# Antibody contacts on the helical face of a MafI family immunity protein

Target, a bacterial MafI family immunity protein or one domain of it: MDHKTFRKLALGILEDLKPTYPEDRLIDAEIMITHGESKIALENICSNIHEFDISISRKLFDSIKELGSILNLNPSDWQDIEHLVKKD

Starting antibody Fv: VH: EVQLVESGGGLVQPGRSLTLSCGASGFGFSIDYSHWVRQAPGKGLEWVSGIDEKGTSGGYADSVKGRFIISRDNAKNSLYLHMRSLTAEDTALYYCAKTVYDDDDDFYSDLYWGQGTLVTVSS VL: QSVLTQPPSVSAAPGQKVAISCSGSTSKIGDYPESWYQQFPGTAPKLLLYDVNDRASGIPDRFSGSKSGTSATLGITGLQTGDEAVYFCSTLFYVQKRWLFGGGTKLTVL

A model of the two together, with the target as the first chain:
Amino acid sequence: MDHKTFRKLALGILEDLKPTYPEDRLIDAEIMITHGESKIALENICSNIHEFDISISRKLFDSIKELGSILNLNPSDWQDIEHLVKKD
Amino acid sequence: EVQLVESGGGLVQPGRSLTLSCGASGFGFSIDYSHWVRQAPGKGLEWVSGIDEKGTSGGYADSVKGRFIISRDNAKNSLYLHMRSLTAEDTALYYCAKTVYDDDDDFYSDLYWGQGTLVTVSS
Amino acid sequence: QSVLTQPPSVSAAPGQKVAISCSGSTSKIGDYPESWYQQFPGTAPKLLLYDVNDRASGIPDRFSGSKSGTSATLGITGLQTGDEAVYFCSTLFYVQKRWLFGGGTKLTVL
């Protein structure tokens, strides 16, 4: 996956988080994403979802998991937020 | 053949209101974010406001927040800037600008500017 | 407020090269401007570079860009008198719906 494709996917994840994600953390994540800090950005997103107990959709979680696998993140990064996936 | 044409500028007194329009042609069905950018005489560029493709989310510079409202009408291919409580600091050439994204890129694949419409706020 | 800092002017002779710097306002890793615009008197701005060093359509390779820390640099080689213009750096925040410009650098070709 090239750098531009990752940025598109990561910005989409961040856009979906915008209503519930802390604004100062959102700014930090966008800076990291747009400037090529791909792995650090997704680690940061997972950490903040966990820290702030942000409820996420199954679709968003699956996007995070897929992108995390491509970027070789530690699986615990998304596994630790799976309990925050909205139930039906 | 892509064109952005601004209109609605003019001389207005401080405290009055003015609405700028931007007509767009030649864009097809591309996804775009639309912006107003202004340039005071002899000064640099200042982003004023931006709005997403659907017109559901707008951003504003601190200098205009609460006084200006951006909107778009996609059926008319038009972008608007509703300006209220104008002051001399709002005197500038106002550009309409559009960032166009392709389906495979998170950055704009193209950027278009109009020629600007002049707003002069003076008593 | 503008958080992107540029020198107000630079100058060089025809055929020479010049570098125009632009600094971001934060200490965060990767907080640097990624786009450059050229503006001639009486005309709208024109995109030169995006994503640090990707040239817009029709821009010759004597225009180049680089980054270091929180700074970006526009390099112009083989200067021509037709390169006299004001050059702006820029950052676009897609999710934040904000677009920032530097104060501009006037290039004079002596």

The site was helical, with basic Lys4, Arg7, Lys8 and Lys18, acidic Glu15, Glu23, Asp24, Asp28 and Glu30, and hydrophobic Leu11, Leu14, Leu26, Ile27 and Ile31. Initially, CDR-H3 and CDR-L2 faced the basic start of the target, CDR-L3 lay between Leu14 and Ile31, and CDR-L1 reached from Asp28 to His35.

Binder residues are marked HC (heavy chain) or LC (light chain) and numbered sequentially along each chain; unmarked residues belong to the target. All structures and binding outcomes were computed from models of the complex, not measured. Each step was made on, and compared with, the best design so far.

## The CDR-L1, CDR-L3 and CDR-H3 surface

Step 1 combined HC Asp106Gly with LC Lys28Gln, Tyr32Arg and Gln96Leu, and the variant's predicted affinity decreased. The mutations removed the charges that had paired with Arg7 and Asp28, along with the ring resting against His35. These losses may have mattered, but the complex could not be modeled reliably.

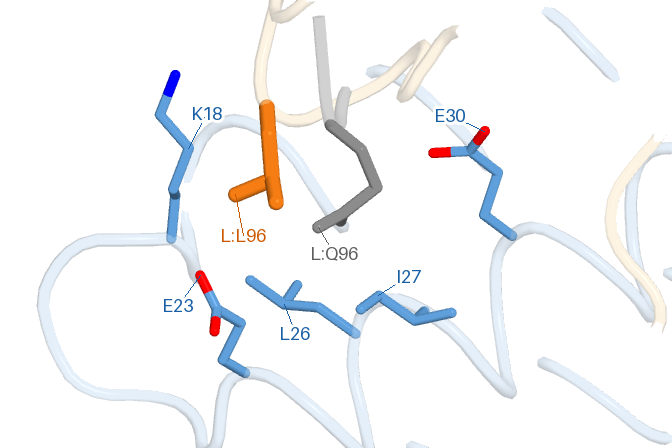
LC Gln96Leu near Glu23, Leu26, Ile27 and Glu30, with the old side chain in gray, the new in orange and target residues in blue. Dashes in these pictures mark polar contacts in a single prediction; the discussion ignores those that don't recur across predictions.

With LC Asp31Glu, Tyr32Gly, Tyr94Phe and Val95Gln in step 2, the modeled association seemed to deteriorate sharply. LC Val95 had nestled against Leu14, Glu15, Leu26 and Glu30. A longer, polar glutamine may have fitted poorly there, although no dependable pose emerged and no mutation was isolated.

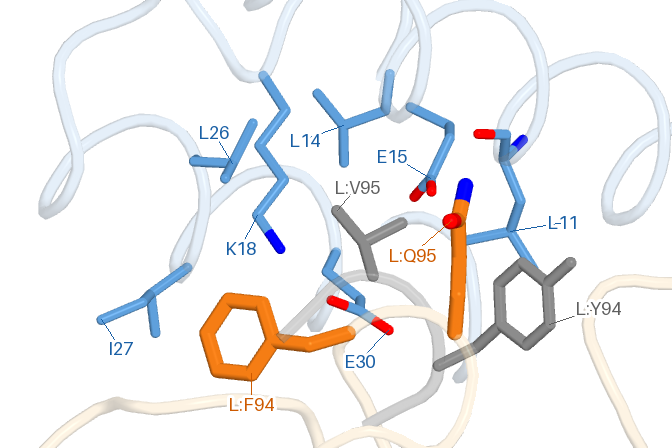
LC Val95Gln and Tyr94Phe, overlaid on the earlier pose, near Leu11, Leu14, Leu26 and Glu30.

In step 3, HC Phe107Trp with LC Gly30Phe and Tyr32Ser appeared to impair predicted binding severely. Both light-chain positions had formed backbone hydrogen bonds with His35, whereas HC Phe107 had no consistent contact. Replacing a flexible glycine and a large ring could have reshaped CDR-L1, but the binder's placement was uncertain.

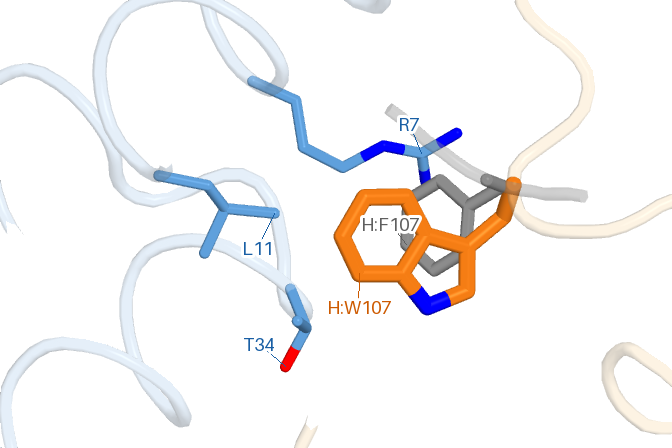
HC Phe107Trp near Arg7, Leu11 and Thr34.

Step 4 introduced HC Asp106Leu with LC Phe93Ile and Gln96Leu, and predicted affinity increased. HC Leu106 exchanged the Arg7 salt bridge for packing against Lys8. LC Leu96 lay against Glu23 and Ile27, without glutamine's backbone bond to Glu30, while LC Ile93 only grazed Glu30, where phenylalanine had covered Glu30 and Ile31.

CDR-L1 also shifted, bringing LC Lys28 and LC Tyr32 onto Ile27 and passing the His35 hydrogen bonding to LC Asp31. Better coverage of Ile27 may have contributed. All three mutations were carried forward.

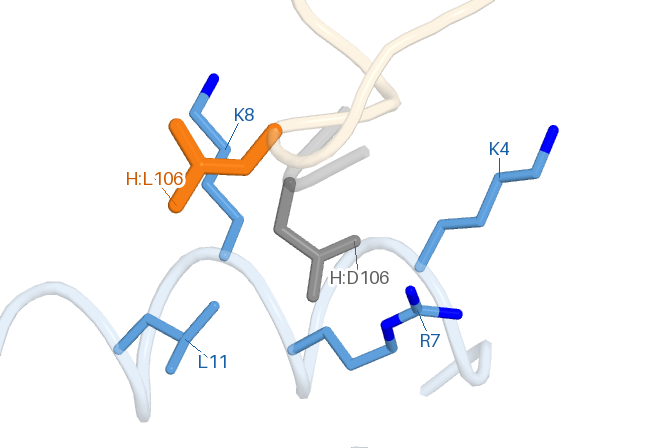
HC Asp106Leu near Lys4, Arg7, Lys8 and Leu11.

## The heavy-chain loops and their light-chain neighbors

With HC Asp105Phe and LC Tyr94Met in step 5, the modeled association seemed to hold. HC Phe105 lost aspartate's salt bridge to Lys4 and found no lasting partner. LC Met94 kept the backbone bond to Glu30 but not tyrosine's packing on Leu11 and Glu15. The lost contacts thus seemed dispensable, but neither mutation was retained.

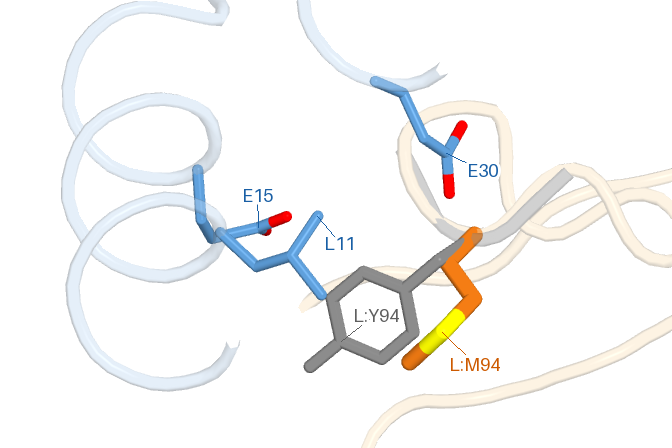
LC Tyr94Met near Leu11, Glu15 and Glu30.

In step 6, HC Leu106Gln with LC Ile93Lys and Leu96Asn appeared to impair predicted binding greatly, and no reliable pose was obtained. Polar side chains had replaced all the aliphatic ones from step 4. This suggested that, as a group, these positions suited nonpolar packing against Ile27 and the carbon chains of Lys8 and Glu23.

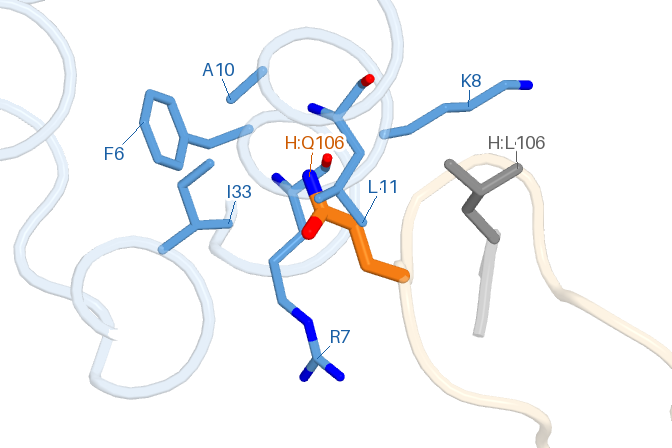
HC Leu106Gln, overlaid on the earlier pose, near Arg7, Lys8, Leu11 and Ile33.

Step 7 combined HC Asp104Val and Asp105Ser with LC Tyr32Asp; predicted affinity fell steeply, leaving the binding mode unresolved. LC Tyr32 had covered Ile27, Glu30 and Ile31 and hydrogen-bonded to Glu30. Aspartate would put a like charge beside that glutamate, a plausible penalty, though the acidic side chains near Lys4 were removed too.

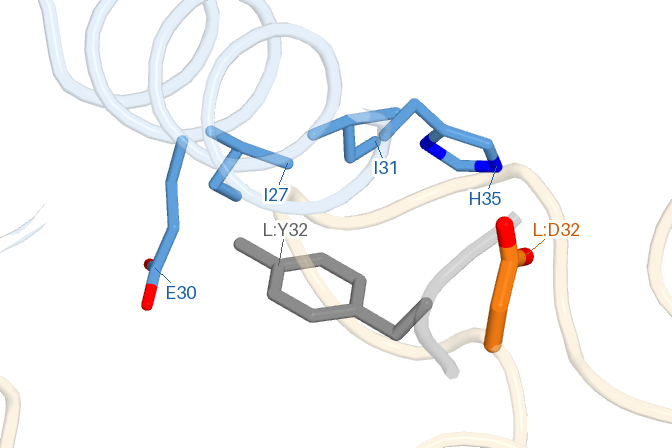
LC Tyr32Asp, overlaid on the earlier pose, near Ile27, Glu30, Ile31 and His35.

With HC Ser57Asn in step 8, the computed association seemed unchanged. Asparagine reached from CDR-H2 to hydrogen-bond with Glu15, where serine had made no regular contact. Such a bond may gain little over bonding to water, and the mutation was not kept.

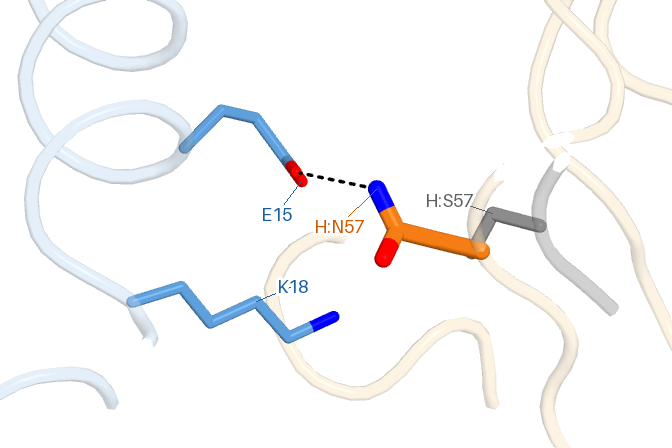
HC Ser57Asn near Glu15 and Lys18.

In step 9, HC Asp104Ser with LC Tyr94Leu appeared to impair predicted binding. HC Ser104 only brushed Lys4, as aspartate had. LC Leu94 kept the Glu30 backbone bond but lost the packing on Leu11 and Glu15, and the salt bridge from LC Asp51 to Arg7 disappeared. Step 5 had tolerated the same packing loss, so that alone did not explain the decline.

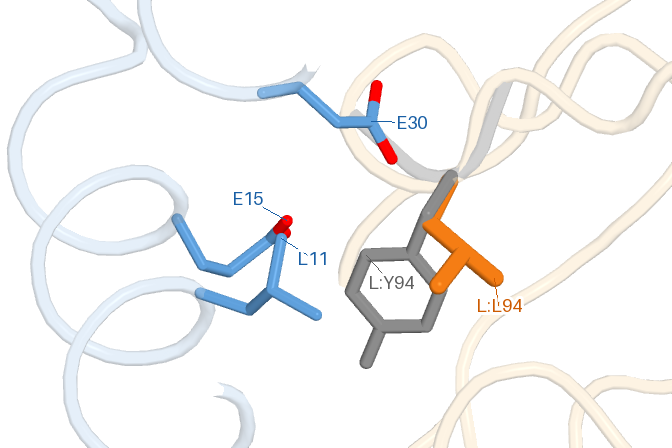
LC Tyr94Leu near Leu11, Glu15 and Glu30.

Step 10 tested HC Asp105Pro, and predicted affinity was maintained. Proline traded the Lys4 salt bridge for packing on Leu11. HC Asp102 and HC Asp104 engaged Lys4, and the latter replaced LC Asp51 as the partner of Arg7, while LC Asp31 lost its bond to His35. Gains and losses apparently balanced, and the best design so far stood.

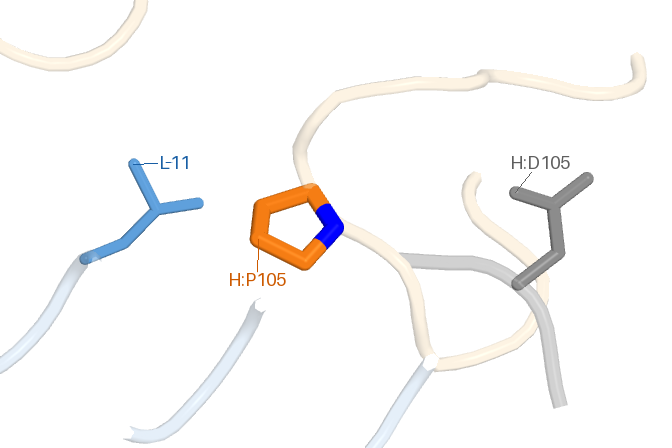
HC Asp105Pro near Leu11, with the old binder overlaid on the new pose.

With HC Asp105Pro and LC Tyr94Val together in step 11, the modeled association seemed to improve. Proline now packed against Arg7, Lys8 and Leu11, and HC Asp104 again took over the Arg7 salt bridge. LC Val94 preserved the backbone bond to Glu30, HC Ser57 gained a hydrogen bond to Lys18, and LC Tyr32 lost its bond to Glu30.

Since proline alone had been neutral, valine made the difference in this setting, perhaps by leaving room around Leu11 for CDR-H3 to settle. Both mutations were carried forward.

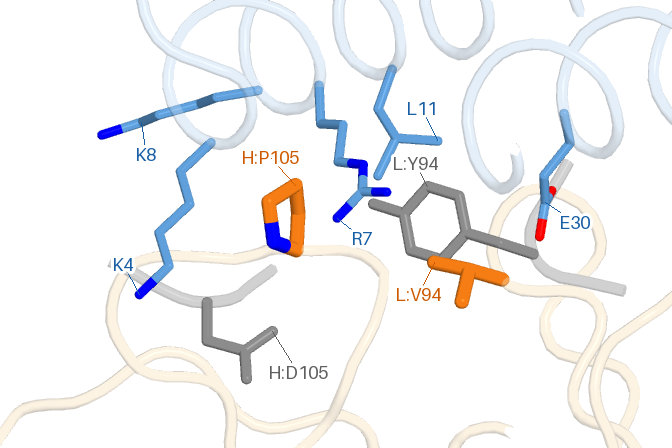
HC Asp105Pro and LC Tyr94Val near Arg7, Lys8, Leu11 and Glu30, with the old binder overlaid on the new pose.

## CDR-L1 along Asp24 to His35

In step 12, LC Asp31His appeared to improve predicted binding, and it was retained. Like aspartate, histidine packed on Ile31 and made a backbone bond to His35. Elsewhere, LC Lys28 gained contact with Ile31, LC Tyr32 with Thr34 and LC Val95 with Glu15. A largely neutral ring probably suited this hydrophobic patch on an acidic helix better than a carboxylate.

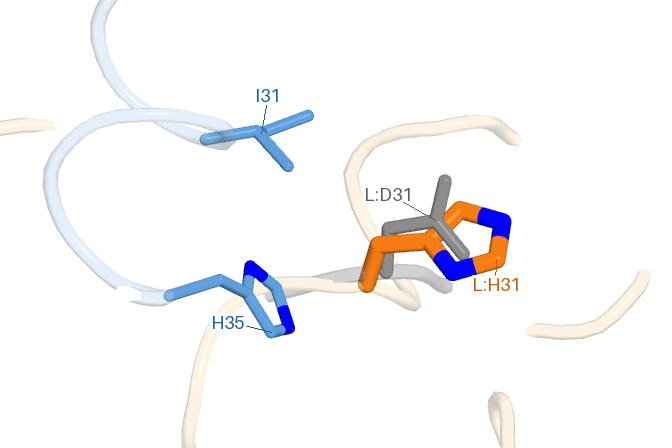
LC Asp31His near Ile31 and His35.

Step 13 tested LC Lys28Tyr, and predicted affinity decreased. Lysine had formed a salt bridge with Asp28, hydrogen-bonded to the Asp24 backbone and laid its carbon chain across Ile27 and Ile31. Tyrosine kept only the Ile27 contact, suggesting that the position needed both a positive tip and a flexible nonpolar stem.

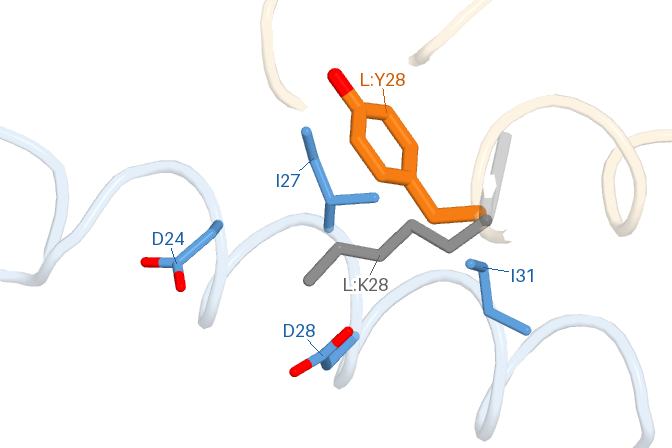
LC Lys28Tyr near Asp24, Ile27, Asp28 and Ile31.

With LC His31Tyr in step 14, the modeled association seemed to hold. Tyrosine reproduced the contacts with Ile31 and His35, although LC Tyr32 slipped off Thr34 and LC Val95 stopped packing on Lys18. Either ring apparently served here, and histidine stayed.

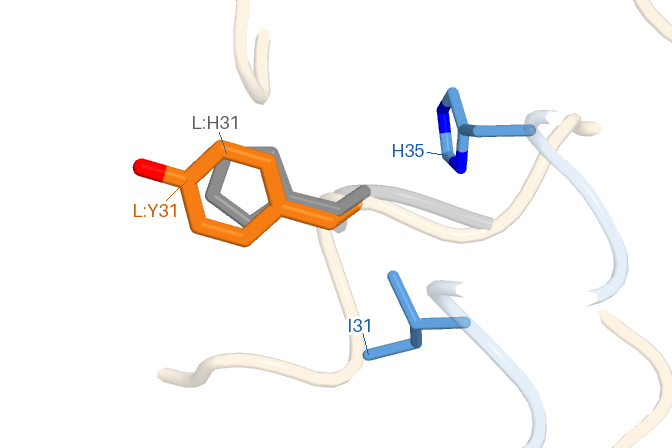
LC His31Tyr near Ile31 and His35.

## The light-chain loops and the heavy-chain rim

In step 15, LC Val94His and Val95Lys appeared to impair predicted binding severely. Both valines had packed on Leu11 and made backbone bonds to Glu30, with LC Val95 also reaching Leu14, Glu15 and Lys18. Larger polar side chains may have crowded this groove and placed a positive charge near Lys18, but no trustworthy pose was available to confirm it.

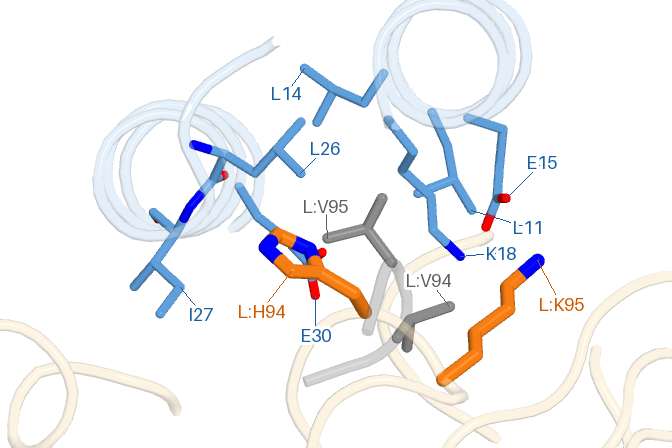
LC Val95Lys and Val94His, overlaid on the earlier pose, near Leu11, Leu14, Lys18 and Glu30.

Step 16 combined LC Tyr32Leu, Glu34Val, Asp54Lys and Trp99Leu, and predicted affinity increased. LC Leu32 still packed on Glu30 and Ile31 but gave up Ile27 and Thr34. The other mutated positions had no persistent target contact before or after.

LC Ile93 moved onto Ile27 and HC Asp103 gained a backbone bond to Lys8, while LC His31 lost its His35 bond and LC Val95 packed less widely. These contacts did not clearly explain the gain, which may have involved loop shape or overall charge. All four mutations were carried forward.

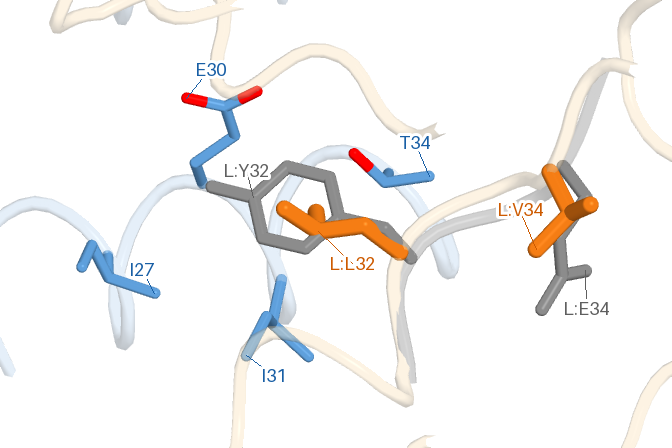
LC Tyr32Leu and Glu34Val, shown with Ile27, Glu30, Ile31 and Thr34.

With HC Asp52Gln and LC Leu96Phe in step 17, the modeled association seemed to deteriorate. Glutamine removed a like charge near Glu15, and phenylalanine added Lys18 and Leu26 to leucine's contacts. However, LC Arg98 lost its salt bridge to Glu23, LC Ile29 left Ile27, and HC Asp103 stopped packing on Lys4. The larger ring may have displaced its neighbors, though it was not tested alone.

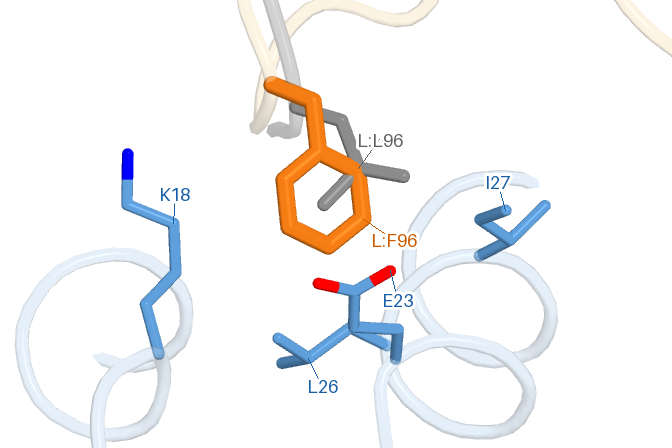
LC Leu96Phe near Lys18, Glu23, Leu26 and Ile27.

In step 18, HC Thr56Ser with Tyr101Phe appeared to have no effect on predicted binding. Neither position engaged the target consistently before or after these conservative changes, and only the contact of LC Ile93 with Ile27 was lost. The pair was not kept.

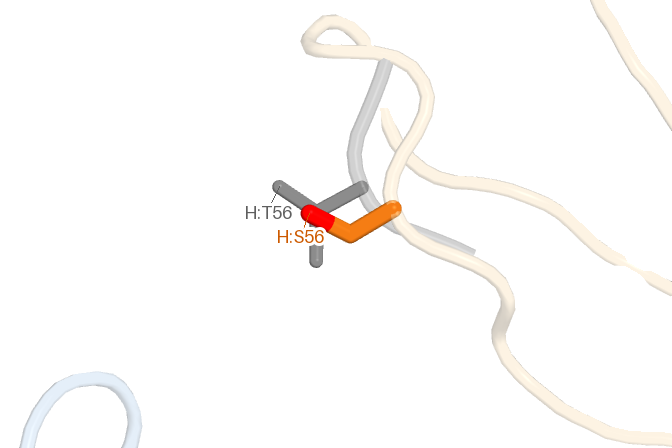
HC Thr56Ser, with no target residue close enough to be drawn.

## The assembled interface

The best design overall came from step 16. It had a confidently modeled interface and was predicted to bind far better than the starting Fv. It carried HC Asp105Pro and Asp106Leu, with LC Asp31His, Tyr32Leu, Glu34Val, Asp54Lys, Phe93Ile, Tyr94Val, Gln96Leu and Trp99Leu.

Final sequence: VH: EVQLVESGGGLVQPGRSLTLSCGASGFGFSIDYSHWVRQAPGKGLEWVSGIDEKGTSGGYADSVKGRFIISRDNAKNSLYLHMRSLTAEDTALYYCAKTVYDDDPLFYSDLYWGQGTLVTVSS VL: QSVLTQPPSVSAAPGQKVAISCSGSTSKIGHLPVSWYQQFPGTAPKLLLYDVNKRASGIPDRFSGSKSGTSATLGITGLQTGDEAVYFCSTLIVVLKRLLFGGGTKLTVL

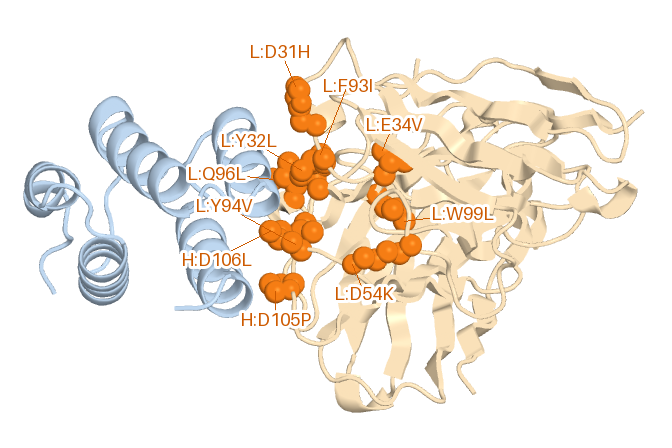
The final complex, with the target in pale blue, the binder in pale orange and side chains that differ from the start as orange spheres.

## What the predictions favored

The predictions favored compact nonpolar side chains at the center. LC Val94 and LC Val95 covered Leu11, with the latter reaching Leu14 and Leu26, while their backbones bonded to Glu30. LC Ile93 and LC Leu96 lay on Ile27, and LC Leu32 on Glu30 and Ile31, beside a histidine or tyrosine ring at LC 31. In CDR-H3, HC Pro105 packed on Lys8 and Leu11, HC Leu106 on Arg7, Glu30 and Ile33, and HC Phe107 on Arg7 and Thr34.

Complementary charges surrounded this center. LC Lys28, the best supported by a single mutation, paired with Asp24 and Asp28. HC Asp104 paired with Arg7, LC Lys97 with Glu15 and LC Arg98 with Glu23.

The predictions argued against losing the lysine at LC 28 or keeping aspartate at LC 31. Less certainly, because the mutations came in groups, they disfavored long polar side chains at LC 95, small or charged ones at LC 32, phenylalanine at LC 96, and polar replacement of LC Ile93, LC Leu96 and HC Leu106 together. An added contact did not by itself improve predicted binding.